Designing a minibinder for a winged helix-turn-helix regulator

The binder covers a mostly helical surface on its target, a winged helix-turn-helix transcriptional regulator from Actinomycetes. Leucine, isoleucine and methionine side chains lie there among histidines, threonines and charged residues, facing the second and third helices of a 90-residue minibinder.

Target sequence: MSGLSTAVRVRILAHLLDSPATVTELTQDLGLSQAAVSNHLRILRHLNLAKGTREGKNVVYSLPDNHVRTMISEIFEHIQHEDDDFQ

Starting binder: SEEEKIKELMKEIEKKAKSERYRRLLEAFKEMAKIIQKYEEEFEEEKEEEEEGKEEEEEEEEEEELIRDMYELLFDLLMIFLKIVNSDNQ

A model of the two together, with the target as the first chain:
């Protein structure tokens, strides 16, 4: 039930770890509708895992602070560490 | 309950997490659980004060779904973390 939703939210967080993004950029990256991406972002915002900032006509999403960035980075660093050994 | 499932999962991870890095990550997840619990408590207090109106009933359903979605994400992230911890113990 939730496996696909979790994968999408994790992919959103991975994208935001690399760079801030608009909903349009996330929909292009994930291949999902704008409504679906916006709903996932709402959940991430309430958990303080994402923050929206208005830049002109668009809202740009990013990780809200270094504490969250460190938390997400440690999850993905562990995965990347094992992949680096693979090379 | 969802909260009980999360507590049991955290207990299992804590038992298996052997590095300071994993223990720090577990503490971050515990903080996330506190955020959800605080939000849930505030919602329950607000609901008790407002017992009338169908319009509030729809708003309550949306908040209950949001709280459920937040617990679901926490649970799913902890399942990923457990897989990582289990992989390292091999």

Each trial mutates the template, meaning the best binder so far, and is compared with it. All structures and effects on binding come from a computer model rather than from measurement.

Trial 1 combines R21E and L77V, and predicted binding is much weaker. In the template, R21 on helix 2 only grazes target E74, and L77 on helix 3 has no consistent contact. The variant cannot be placed reliably. Glutamate may repel E74, or valine may weaken the helix, but the effects cannot be separated.

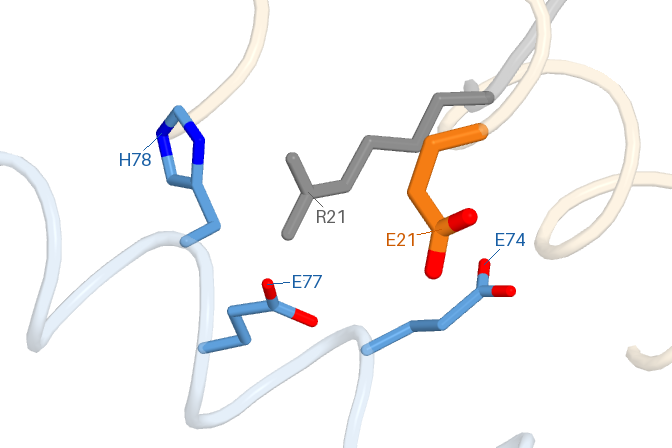
R21E laid onto the template's pose, with the old side chain in gray, the new one in orange and target E74, E77 and H78 in blue. The close-ups each come from a single predicted structure, whose polar contacts are dashed; the text follows the consensus of the predictions, so the two can differ.

Trial 2, M32F, gives a poorer predicted binder. This helix 2 methionine nestles against target L47, L49 and M71, and with phenylalanine the pose becomes uncertain. A rigid ring probably fits this hydrophobic patch less well than a flexible chain.

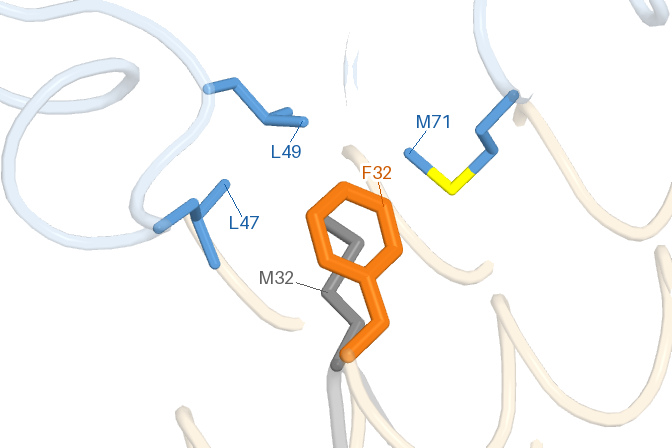
M32F beside target L47, L49 and M71.

Trial 3 makes L66F and D69S on helix 3, leaving predicted binding about the same. Phenylalanine keeps leucine's contacts with target I43 and H46 and also reaches R42, while serine touches I43 as aspartate did. Neither mutation is kept.

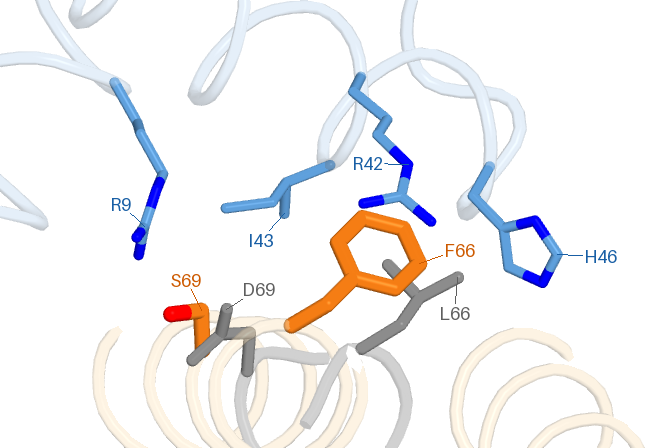
L66F and D69S with target R9, R42, I43 and H46.

In trial 4, R21K makes little difference to predicted binding. Lysine forms a salt bridge with target E74, which arginine only brushed, but binder F29 loses contact with target M71. The gain and loss may cancel.

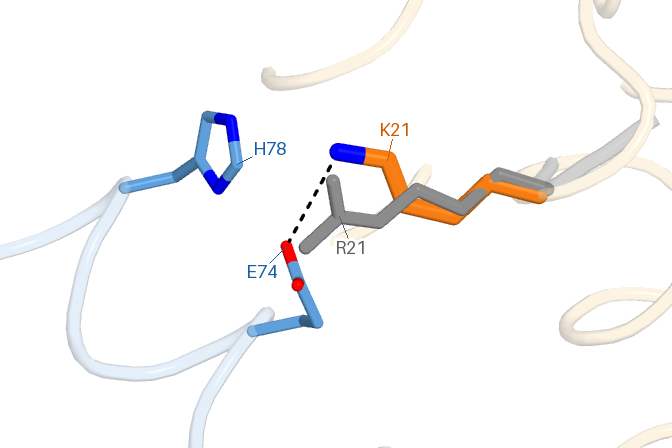
R21K near target E74 and H78, with the old binder laid onto the new pose.

Trial 5 pairs I35T with L77H, and the result is expected to be a much weaker binder. Binder I35, on helix 2, lies at the fringe of target H46 and L47, and the variant has no dependable pose. Both mutations make hydrophobic positions more polar. Two large setbacks now involve binder L77, although neither isolates it.

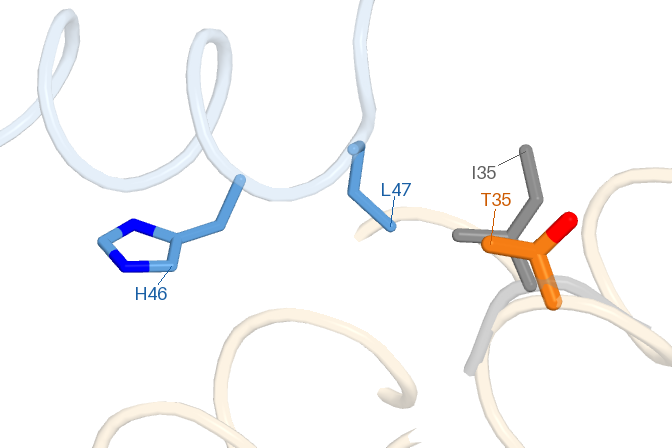
I35T laid onto the template's pose beside target H46 and L47.

With I80L in trial 6, predicted binding is essentially unchanged. Isoleucine had no regular partner at this helix 3 position, whereas leucine meets target I79, and binder I84 picks up target I75. The added contacts bring no clear benefit, so the template stays.

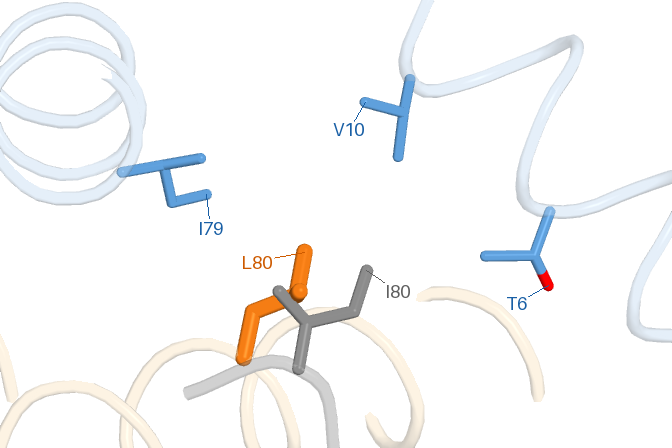
I80L with target T6, V10 and I79.

Trial 7 introduces M70I, and predicted binding is weaker. Methionine reaches from helix 3 to target H46 and L47, while the isoleucine variant has no trustworthy placement. A shorter, branched side chain may be unable to span that gap.

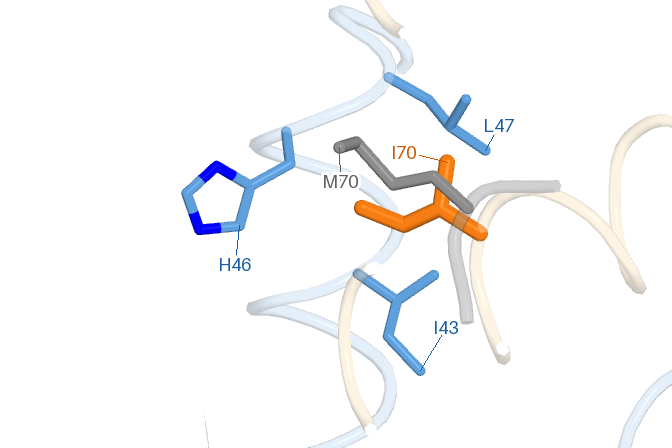
M70I beside target I43, H46 and L47.

Trial 8, L25F with M32A, is a poorer predicted binder. Both original helix 2 residues touch target M71, and the methionine also covers target L47 and L49. The new pose is uncertain. Alanine could leave a hollow, phenylalanine could crowd its neighbors, or both.

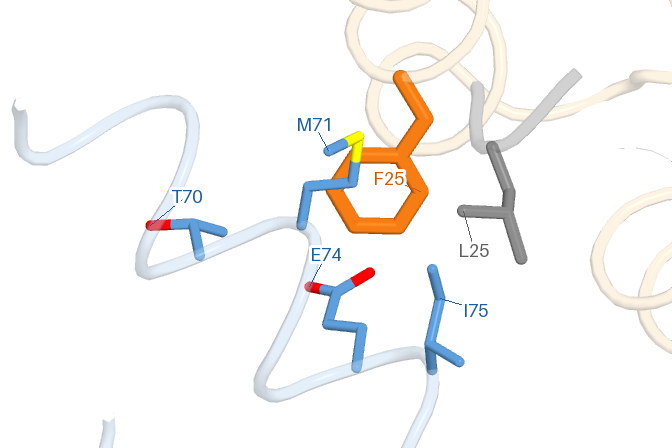
L25F with target T70, M71, E74 and I75.

Trial 9 makes L25I, and predicted binding is much stronger. Where leucine touched only target M71, isoleucine rests against T70, M71 and E74. Binder R21 also gains target T70, and binder I84 gains target I75. The two side chains are the same size, so their branching probably affects how well helix 2 seats. This variant becomes the template.

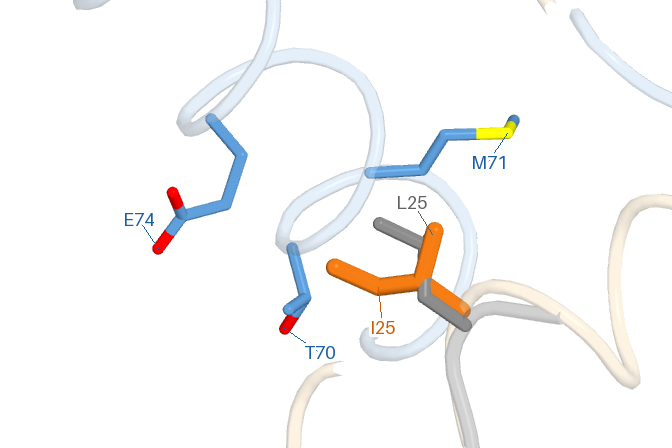
L25I near target T70, M71 and E74, with the old binder laid onto the new pose.

Trial 10 adds R24M and A28E on helix 2, giving a better predicted binder. Arginine had no lasting contact, and alanine just skimmed target M71. Methionine now lies against target H67 and T70, while glutamate touches and hydrogen bonds to H67. Engaging the histidine seems to outweigh placing a negative charge near target D65, though neither mutation can take the credit alone. Both join L25I in the template.

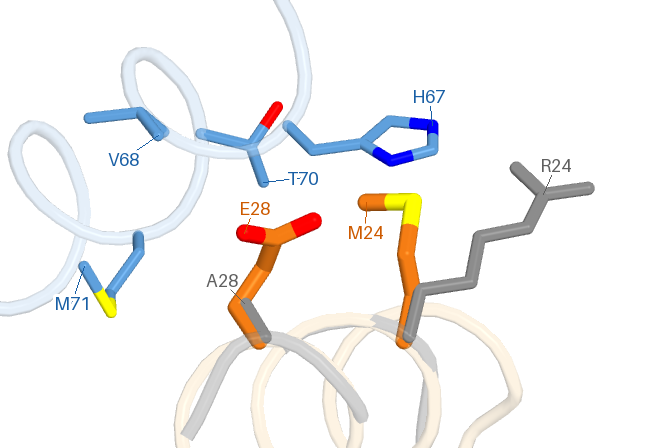
R24M and A28E with target H67, V68, T70 and M71.

Predicted binding holds level in trial 11, D69A. Alanine touches target I43 just as aspartate does, suggesting that this contact needs no charge. The template keeps its aspartate.

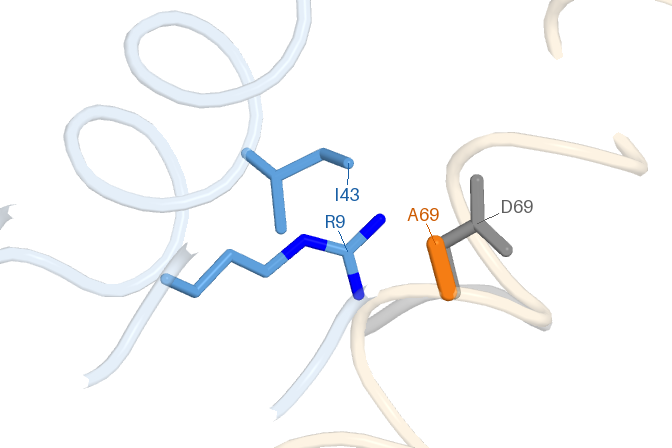
D69A beside target R9 and I43.

Trial 12, D76S, is expected to be a weaker binder. From helix 3, aspartate hydrogen bonds to target S2 and T6. Serine holds on to T6 but loses S2, plausibly because its short side chain cannot bridge them as a carboxylate can.

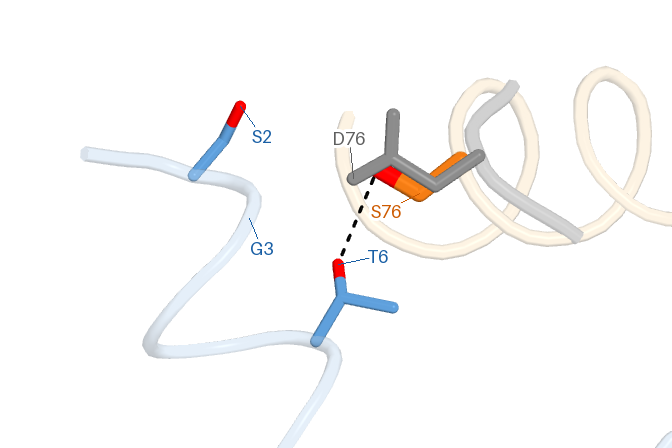
D76S with target S2, G3 and T6.

In trial 13, F81V makes predicted binding much weaker. Neither side chain at this helix 3 position consistently touches the target, so direct contacts offer no explanation. Elsewhere, binder I25 loses target T70, and binder E28 gives up its hydrogen bond to target H67, moving away from D65 and against M71. Binder I80 gains target I79. The large ring may support the binder's own fold and so position its helices.

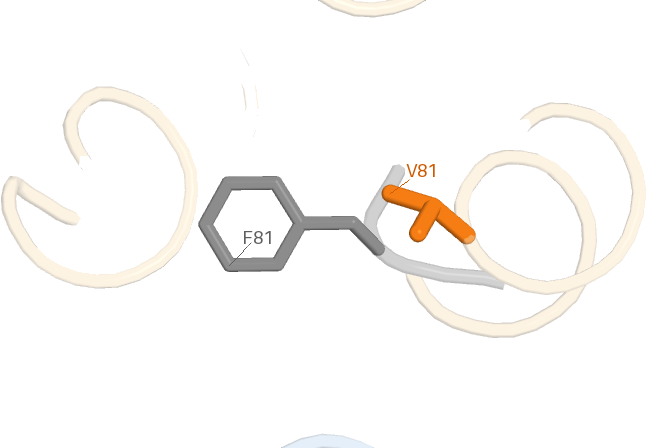
F81V, with no target residue close enough to be drawn.

Trial 14 makes K18R, with no real change in predicted binding. This binder loop position stays positively charged and has no stable target contact either way. The mutation is not carried forward.

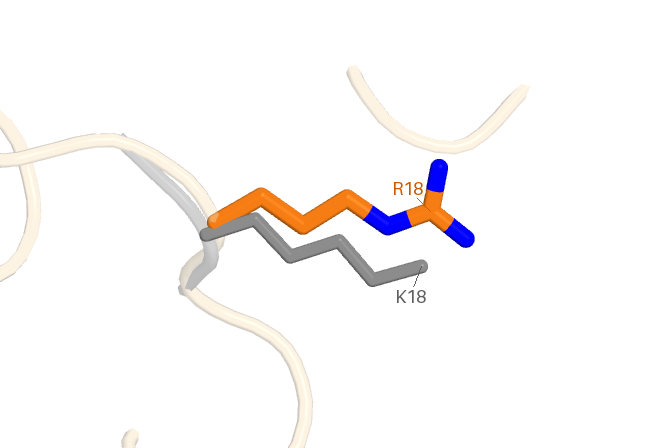
K18R, with no target residue near enough to show.

Trial 15 combines R21T and Y71A, and predicted binding remains similar. In the current template, R21 touches target T70 and forms a salt bridge with E74, whereas threonine merely grazes T70. Binder position 71, on helix 3, has no settled partner before or after. Binder L73 gains target T6, and binder E63 loses its salt bridge to target R42. Neither bridge appears essential, but the template is retained.

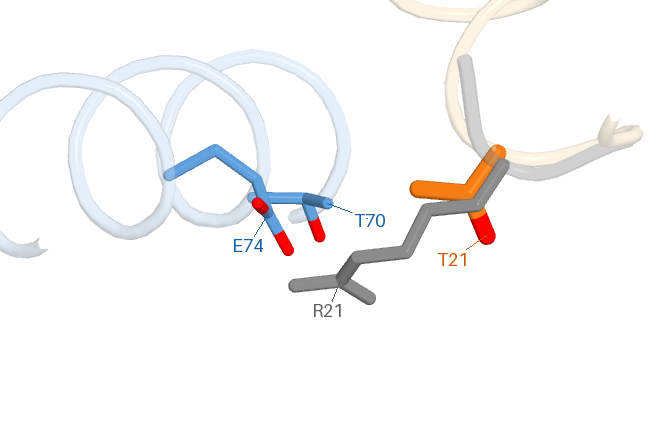
R21T beside target T70 and E74.

Trial 16, R21Y, is expected to bind about as well as the template. Tyrosine keeps the contacts with target T70 and E74, replacing the salt bridge with a hydrogen bond, and binder I84 also reaches E74. The position looks tolerant, and arginine stays.

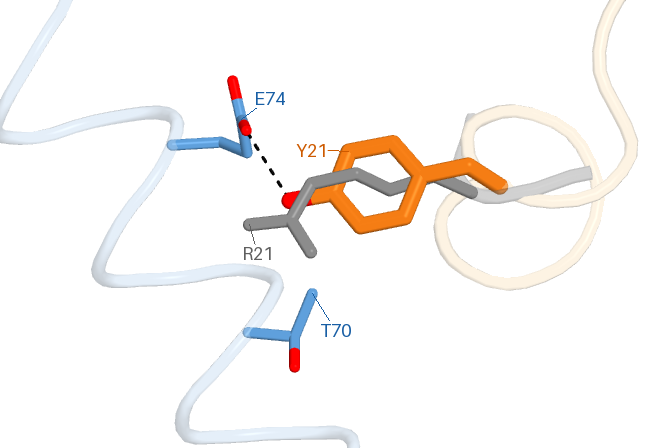
R21Y beside target T70 and E74.

Trial 17 brings E62D and E63F to helix 3, producing a poorer predicted binder. Position 62 goes from no regular contact to a glancing one with target R42, while position 63 gives up its salt bridge to R42 and finds no replacement. Binder L66 also loses target I43, and binder E72 loses target S2. Since the bridge vanished in trial 15 without a net penalty, these wider changes may contribute.

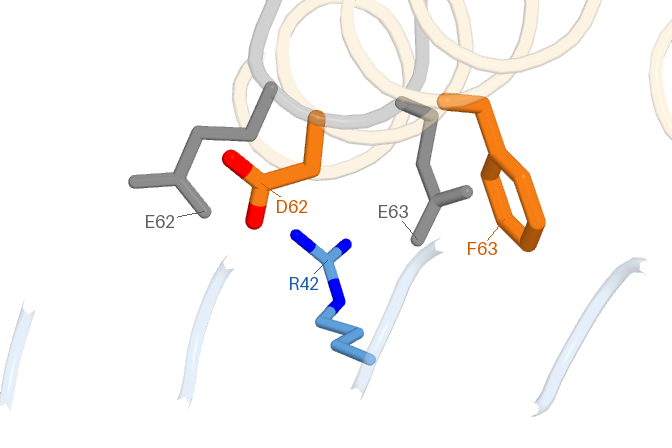
E62D and E63F near target R42.

Trial 18 makes I84N, and predicted binding is weaker. Near the end of helix 3, isoleucine leans on target I75 and H78. Asparagine loses I75 but stays against H78, hydrogen bonding to it and to the backbone of target E74. Binder Y22 also bonds to E74, while binder E28 moves away from target D65 and binder E72 loses target S2. The new hydrogen bonds apparently do not repay the lost hydrophobic contact, perhaps because polar groups must shed water to form them.

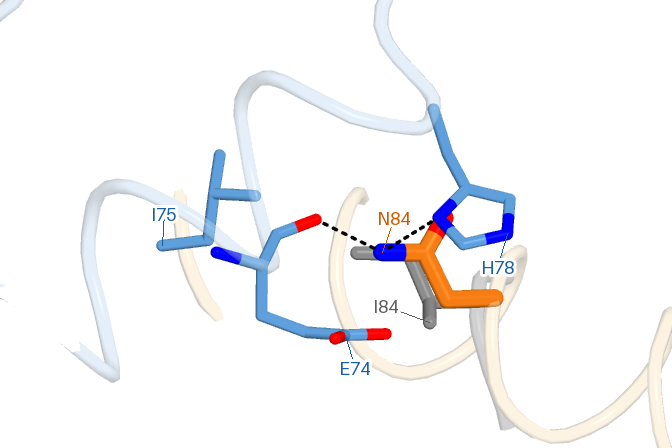
I84N with target E74, I75 and H78.

The best design is the template from trial 10, carrying R24M, L25I and A28E. It is a much better predicted binder than the starting design, and its interface is modelled with confidence.

Final binder: SEEEKIKELMKEIEKKAKSERYRMILEEFKEMAKIIQKYEEEFEEEKEEEEEGKEEEEEEEEEEELIRDMYELLFDLLMIFLKIVNSDNQ

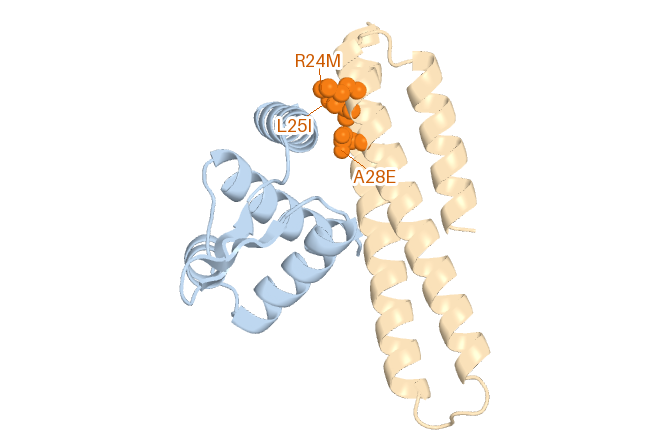
The final complex, with the target in pale blue, the binder in pale orange and the side chains changed by R24M, L25I and A28E as orange spheres.

Against this target, the predictions favor closely fitted hydrophobic side chains around target L47, M71 and I75. On binder helix 2, that means isoleucine at 25 and flexible methionine at 32, with F29, I35, I36 and Y39 completing the face. On helix 3, it means methionine at 70 and a nonpolar residue at 84, which joins binder L77 and I80 against target I75 in the final model. Toward the edges, the predictions favor binder M24 and E28 together at target H67, and aspartate at 76 to reach target S2 and T6.

Binder positions 18, 21 and 69 look more forgiving, although glutamate at 21 remains suspect. The predictions argue against phenylalanine at 32, isoleucine at 70, serine at 76 and asparagine at 84, and against E62D with E63F. They also suggest keeping binder F81 and probably L77, since a hydrophobic residue with little direct contact may still hold the interface in shape.